User: The target is a hydrogenase maturation protease from the Bacteroidota/Chlorobiota group: MTPTTLIIGIGNELRGDDGAGPATARCLRELYPQADVMVVQQLTPDLVESVGSHDTVIFVDAAAGADHALIRQVIASRDRTAHGSHLMTPGQLLSLVDALDGRAPRNAFETAIPAQTFEHGAVLSSHAQKGIVEGVEAVCRLINEQQTPV

The starting design is a 70-residue minibinder: NEELKEILKLLIKPVGEAYRSDKKISEELLEEVKEIRKILLEDAKSDEDKDLINFTFDYIIALVIEKIKN

The two are predicted to dock like this:
């Protein structure tokens, strides 16, 4: 009875270190073939079905100014975007899942990957590459902890 | 209202797919989405249903607008 896990890498792979989330997610896909892994440029409301069908969801995104990869718990936050501003946060998506399916994942986490450069066409910086390795290791530890309750 | 929740889930799927596609989205789609919101609000039976419609459509409309700009 292994819990189901969804990993969502978020970012634009054409914009330098904004590709760090997708890169991390692709590494995790190779390590955990039993997990569902998605790569998206931005969170969108149609992800409700995918998120709502998993016990654990792990968002992976670049974070400007971070020195190291960090994982933290994500809490549903029902906050309405006004006046055409569009940014769906992990917390907003979780709130929509709860509102439409009535089931949120039991556990939700966000992994922040260090990022320095966001220029169009740029490759991943060495800072982001190190952050990706740290992020993969941190997510591996997290998944192992979720799978071995005593 | 469980029926409303299913309708909203069916509506968000094609918007997300369009957002991720290479196809351009026209102002016509935006007007269609706004019209659907209006119809659902007119038919809503409770303030809770209206709030759910508005919550969902705020994100749908924002996504369509962002796609048109890009």

How does it sit on the target?

Expert: It uses helices 1 and 3. Binder K5, L8, K9 and L52 gather around target L100, while binder I12 and L63 meet target P45. Salt bridges link binder K9 to target D101, binder R20 to target D46, and binder D51 to target R78 and R80. All structures and outcomes here are computed rather than measured. The best design so far serves as the template for each new one.

User: In binder helix 3, F55 rests against target R78, R80, S95 and L96, D58 pairs with R80, and Y59 touches target M88 and hydrogen-bonds to Q92. Say whether F55->Y, D58->E and Y59->H raise predicted binding.

Expert: They do, and this becomes the template. Y55 gains a hydrogen bond to the target Q92 backbone, and H59 touches M88 and Q92. The new hydroxyl bond may outweigh losing the R80 contacts and Y59's bond, though no substitution is isolated.

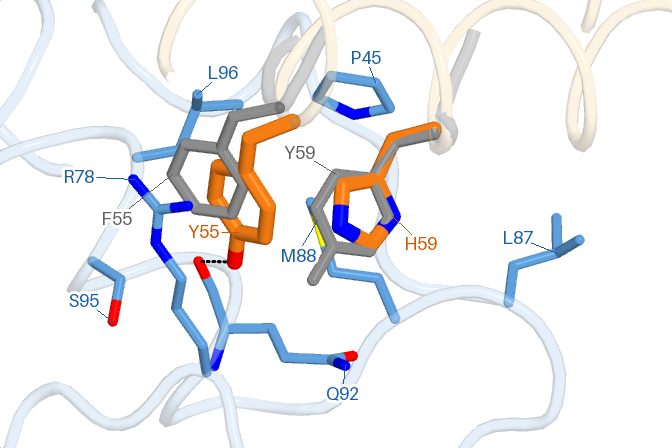
F55->Y and Y59->H near target M88, Q92 and L96, with old side chains gray, new ones orange and target residues blue. Here and below, any dashes link polar atoms that lie close in one sampled model; the text follows the consensus of the predictions, so the two can differ.

User: Binder K13 pairs with target E49, and binder L63 touches target T44. Is a design with K13->L, Y55->R, H59->F and L63->R predicted to bind more strongly?

Expert: No, it appears to bind far more weakly, with no reliable placement. Losing the salt bridge or putting arginines against partly nonpolar surface could be responsible.

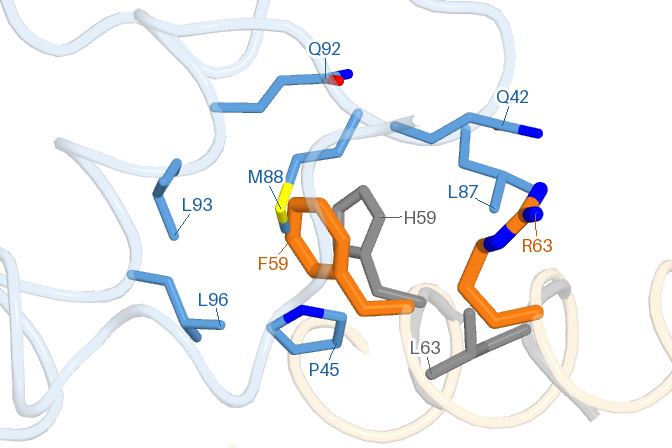
L63->R and H59->F overlaid on the template's pose, near target P45, L87 and M88.

User: Binder L10 has no lasting contact, G16 grazes target D46, and E66 lies against target L87. Describe the change in predicted affinity from L10->E, K13->R, G16->A and E66->H.

Expert: Predicted affinity rises, and all four enter the template. R13 keeps the bridge to target E49, H66 stays on L87, and A16 settles against D46. Alanine may fill a small gap and steady helix 1, though its share is unknown.

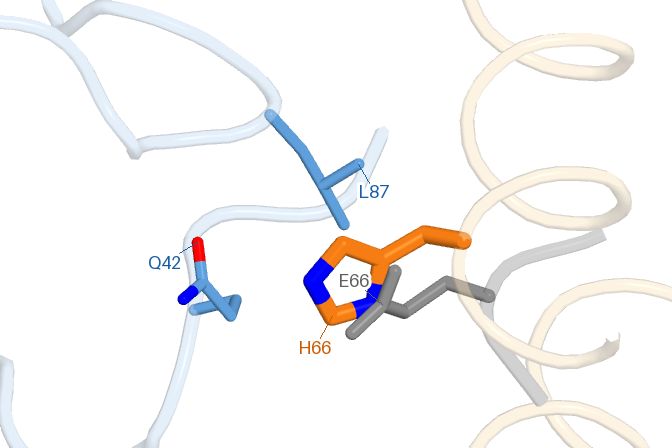
E66->H beside target Q42 and L87.

User: Binder L8 touches target L100, and H59 now meets target P45, M88 and Q92. Say whether L8->D and H59->F raise predicted binding.

Expert: They don't; they lower it sharply, leaving the binder's position uncertain. A carboxylate against a leucine is the likelier problem, since burying charge is costly.

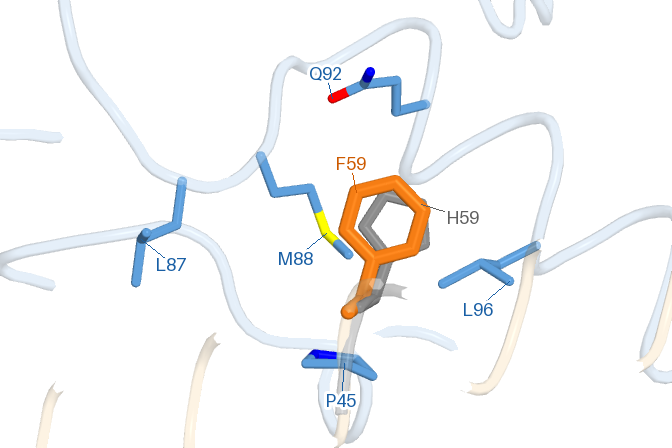
H59->F among target P45, M88 and Q92.

User: Binder A16 sits on target D46, and T56 skims target L96 and L100. Is the A16->V, T56->D variant predicted to bind more strongly?

Expert: No, it appears much weaker, and no dependable complex emerges. Valine may crowd D46, or aspartate may sit poorly beside the leucines.

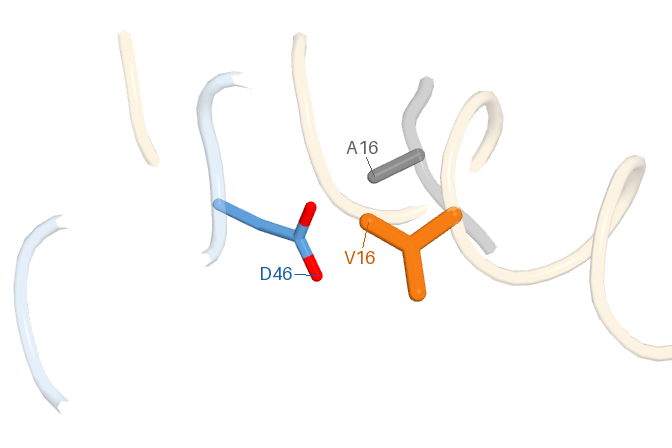
A16->V overlaid on the template's pose, beside target D46.

User: Binder L63 now touches target T44 and P45, and H66 touches target L87. How does predicted affinity change with A16->S, L63->M and H66->D?

Expert: It holds steady, so the template stays. S16 and D66 keep the old contacts, and M63 also reaches L87, while binder H59 leaves P45. Serine's small size and methionine's flexibility probably make them easy fits.

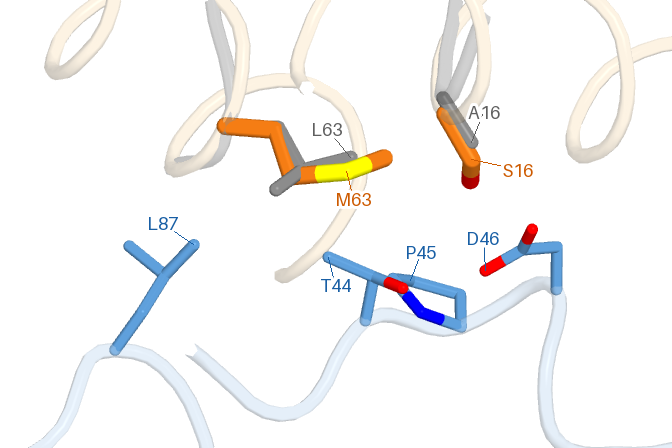
L63->M and A16->S near target T44, P45, D46 and L87.

User: Binder K5 leans on target L100, and E58 brushes target Q92 beside H59. Say whether K5->V, E58->N and H59->K raise modelled binding.

Expert: They don't; it drops steeply, with no clear docking. Lysine's charge may suit target P45 and M88 less than a ring does, but the other substitutions could contribute.

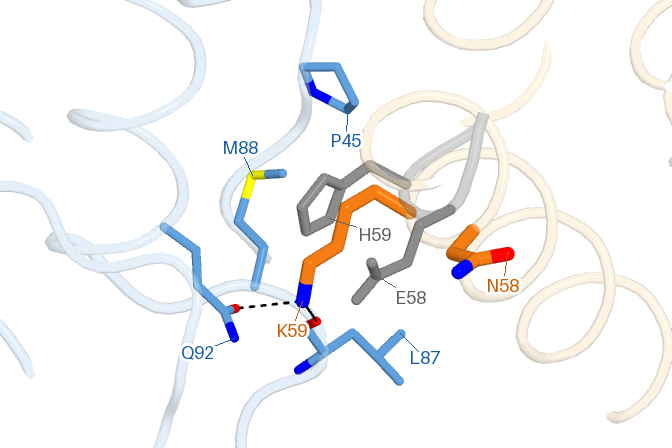
H59->K and E58->N near target P45, M88 and Q92.

User: Binder L52 covers target A99 and L100, Y55 lies on target R78, S95 and L96, and L63 on T44 and P45. Is stronger binding predicted with L52->F, Y55->H and L63->F?

Expert: No, it appears far weaker, and the pose is unresolved. Phenylalanine may be too bulky for one or both leucine sites.

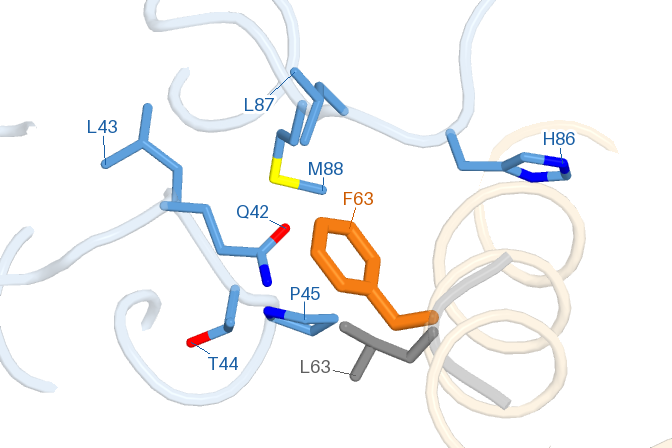
L63->F near target T44, P45 and L87.

User: Binder Y19 touches target T44 and L87, R20 bonds to target T44 and D46, D51 pairs with target R78, and A62 grazes L87. Describe the predicted effect of Y19->D, R20->K, D51->N and A62->L.

Expert: Predicted affinity falls a long way. D19, K20 and N51 hold no lasting contacts, and L62 still only grazes L87. Losing the aromatic ring or the R78 bridge plausibly matters most.

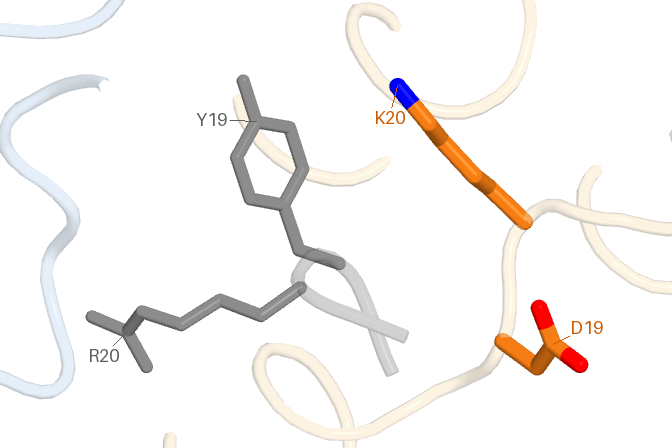
Y19->D and R20->K, with the template overlaid on the new pose.

User: Binder Y55 and H59 both meet target Q92, with L63 on target T44 and P45. Say whether Y55->H, H59->F and L63->I raise predicted binding.

Expert: They don't; it is flat, and the template stands. H55 hydrogen-bonds to target S95 instead of Q92, F59 keeps histidine's contacts, I63 retains only P45, and binder E58 pairs with target R80. Different rings seem acceptable, which suggests the earlier losses involving H55 or F59 stem from accompanying substitutions.

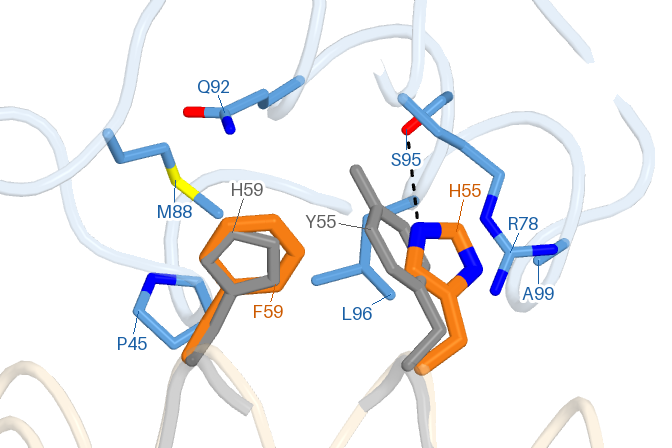
Y55->H and H59->F near target M88, Q92, S95 and L96.

User: Binder K5 and K9 touch target L100, K9 and D51 bridge to target D101 and R78, and Y19 meets target T44 and L87. Is a design with K5->P, K9->E, Y19->E and D51->N predicted to bind more strongly?

Expert: No, it appears to bind much more weakly, without a trustworthy placement. Proline may distort helix 1, and E9 may repel D101.

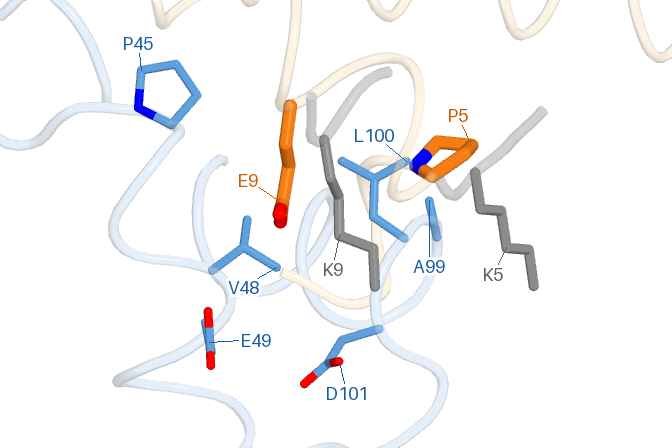
K9->E and K5->P overlaid on the template's pose, near target L100 and D101.

User: Binder R20 bonds to target T44 and D46, and L63 touches T44 and P45. What happens to predicted affinity with R20->N and L63->Q?

Expert: It holds steady, and neither is kept. N20 loses both bonds, Q63 touches only T44, and binder T56 gains contact with target L96. The arginine's bonds seem dispensable here.

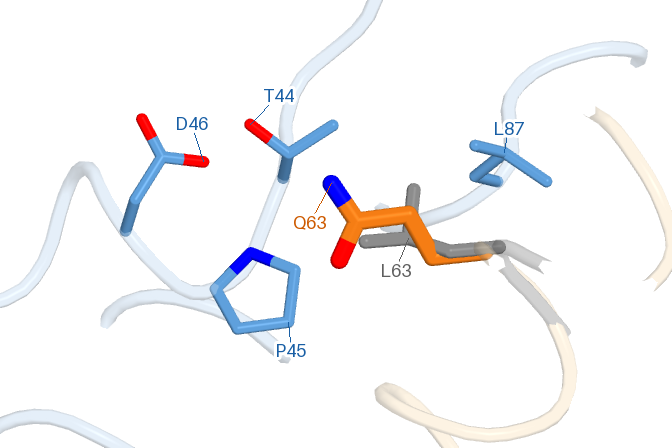
L63->Q near target T44, P45 and L87.

User: Binder Y55 rests on target R78, S95 and L96, while T56 barely reaches L96 and L100. Say whether Y55->D and T56->W raise predicted binding.

Expert: They don't; they lower it greatly, and no convincing pose remains. Aspartate removes the ring covering L96, and tryptophan may not fit next door.

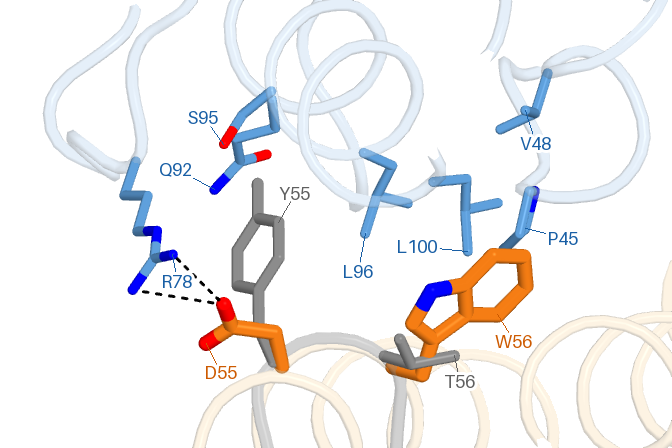
Y55->D and T56->W near target R78, Q92, L96 and L100.

User: Binder L8 and L52 both press on target L100. Is the L8->A, L52->K variant predicted to bind more strongly?

Expert: No, it appears far weaker and cannot be placed with confidence. Shrinking one leucine and replacing the other with a charge probably dismantles the hydrophobic cluster.

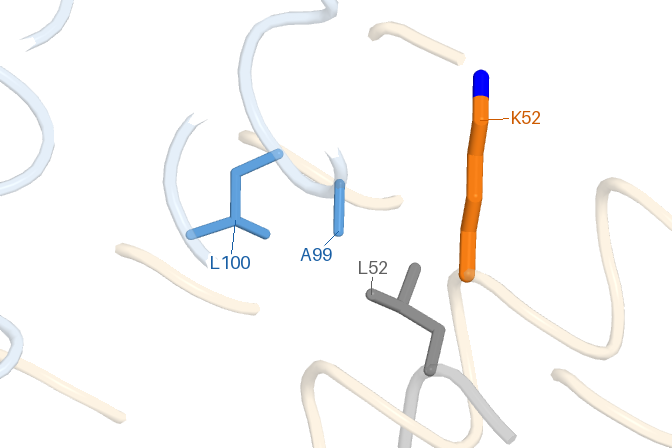
L52->K beside target A99 and L100.

User: Binder R20 bonds to target T44 and D46, and H59 meets target P45, M88 and Q92. Binder S21, in a loop, and D43, in helix 2, lack stable contacts. Describe the predicted effect of R20->H, S21->K, D43->E and H59->P.

Expert: Predicted affinity falls sharply. H20 hydrogen-bonds to T44 and D46, K21 and E43 stay off the target, and P59 loses Q92. Proline disrupting helix 3 is a likely cause.

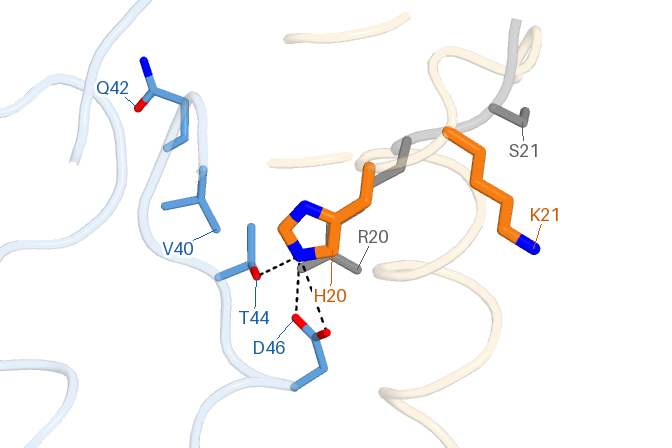
R20->H and S21->K near target V40, T44 and D46.

User: Binder A16 and R20 share target D46, L52 covers target A99 and L100, and H59 spans target P45, M88 and Q92. Say whether A16->K, R20->Y, L52->V and H59->N raise predicted binding.

Expert: They don't; they lower it substantially. K16 gains a salt bridge to D46 and Y20 touches target T44, but V52 scarcely reaches its partners and N59 keeps only M88. The lost packing seems to outweigh the new bridge.

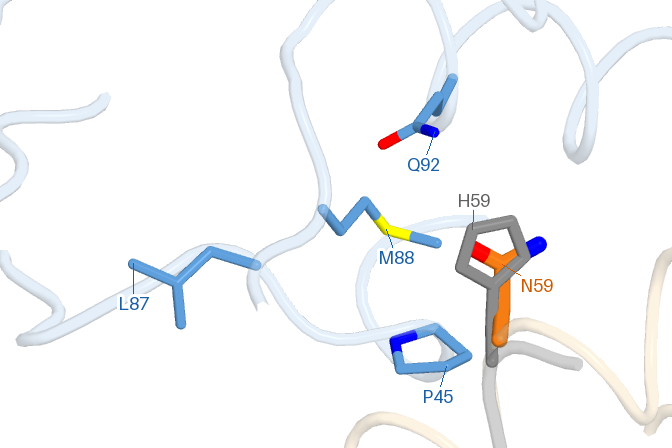
H59->N near target P45, M88 and Q92.

User: Binder Y19 lies on target T44 and L87, and R20 bonds to T44 and D46. Is stronger binding predicted with Y19->F and R20->K?

Expert: No, it appears comparable, so the template is unchanged. F19 keeps both contacts, and K20 keeps the D46 bridge alone. The tyrosine hydroxyl seems unnecessary.

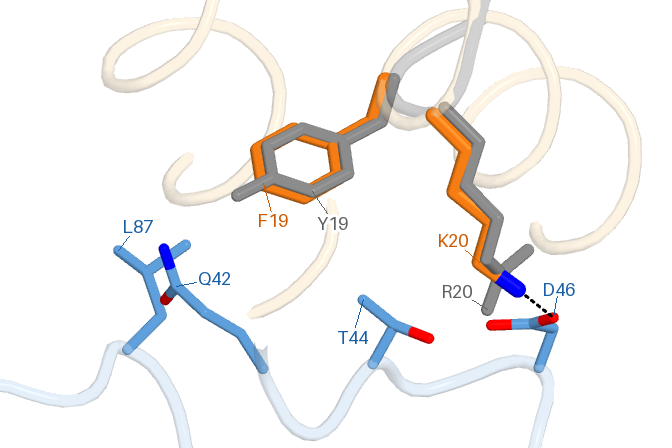
Y19->F and R20->K near target T44, D46 and L87.

User: Binder P14, in helix 1, and E42, in helix 2, have no lasting target contact. Describe the change in predicted affinity from P14->I and E42->D.

Expert: Predicted affinity rises, and both are kept. Neither new residue engages the target, and binder Y19 loses target T44, so contacts don't explain the gain. Removing proline may stabilize helix 1, but that substitution is not isolated.

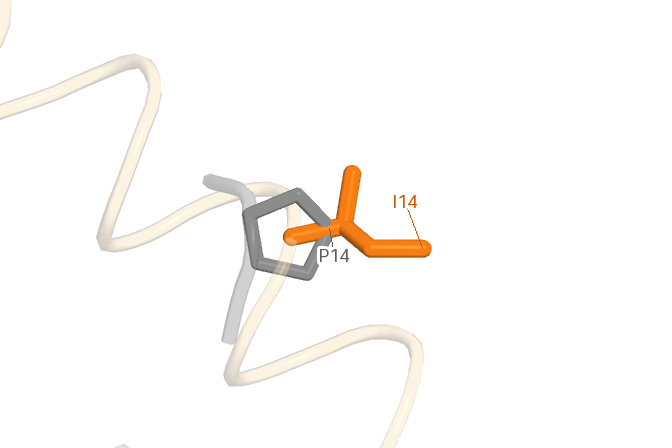
P14->I on the binder.

User: Which design is best overall?

Expert: The one carrying L10->E, K13->R, P14->I, G16->A, E42->D, F55->Y, D58->E, Y59->H and E66->H. It has a confidently modelled interface and is predicted to bind far better than the start.

Its sequence is: NEELKEILKELIRIVAEAYRSDKKISEELLEEVKEIRKILLDDAKSDEDKDLINYTFEHIIALVIHKIKN

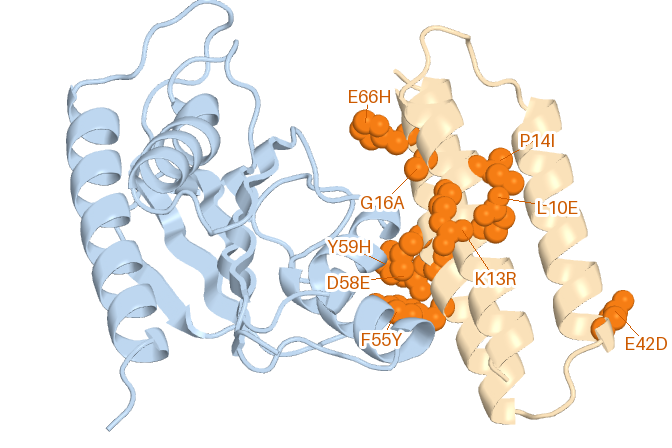
The whole final complex, with the target pale blue, the binder pale orange and side chains that differ from the start as orange spheres.

User: What does this target want from a binder?

Expert: The predictions favor leucines at binder positions 8 and 52 against target L100, a ring at 55 over target S95 and L96, and another at 59 against target P45, M88 and Q92. Around that core, they favor binder K9, R13 and D51 opposite target D101, E49 and R78, a small residue at 16 and an aromatic at 19. Binder positions 20 and 66 are more forgiving, and 63 accepts leucine, methionine, isoleucine or glutamine.

Because the substitutions come in groups, these preferences are inferences. The predictions argue against charges at 8, 52, 55, 56 or 59, bulky aromatics at 52, 56 or 63, and proline within either contacting helix.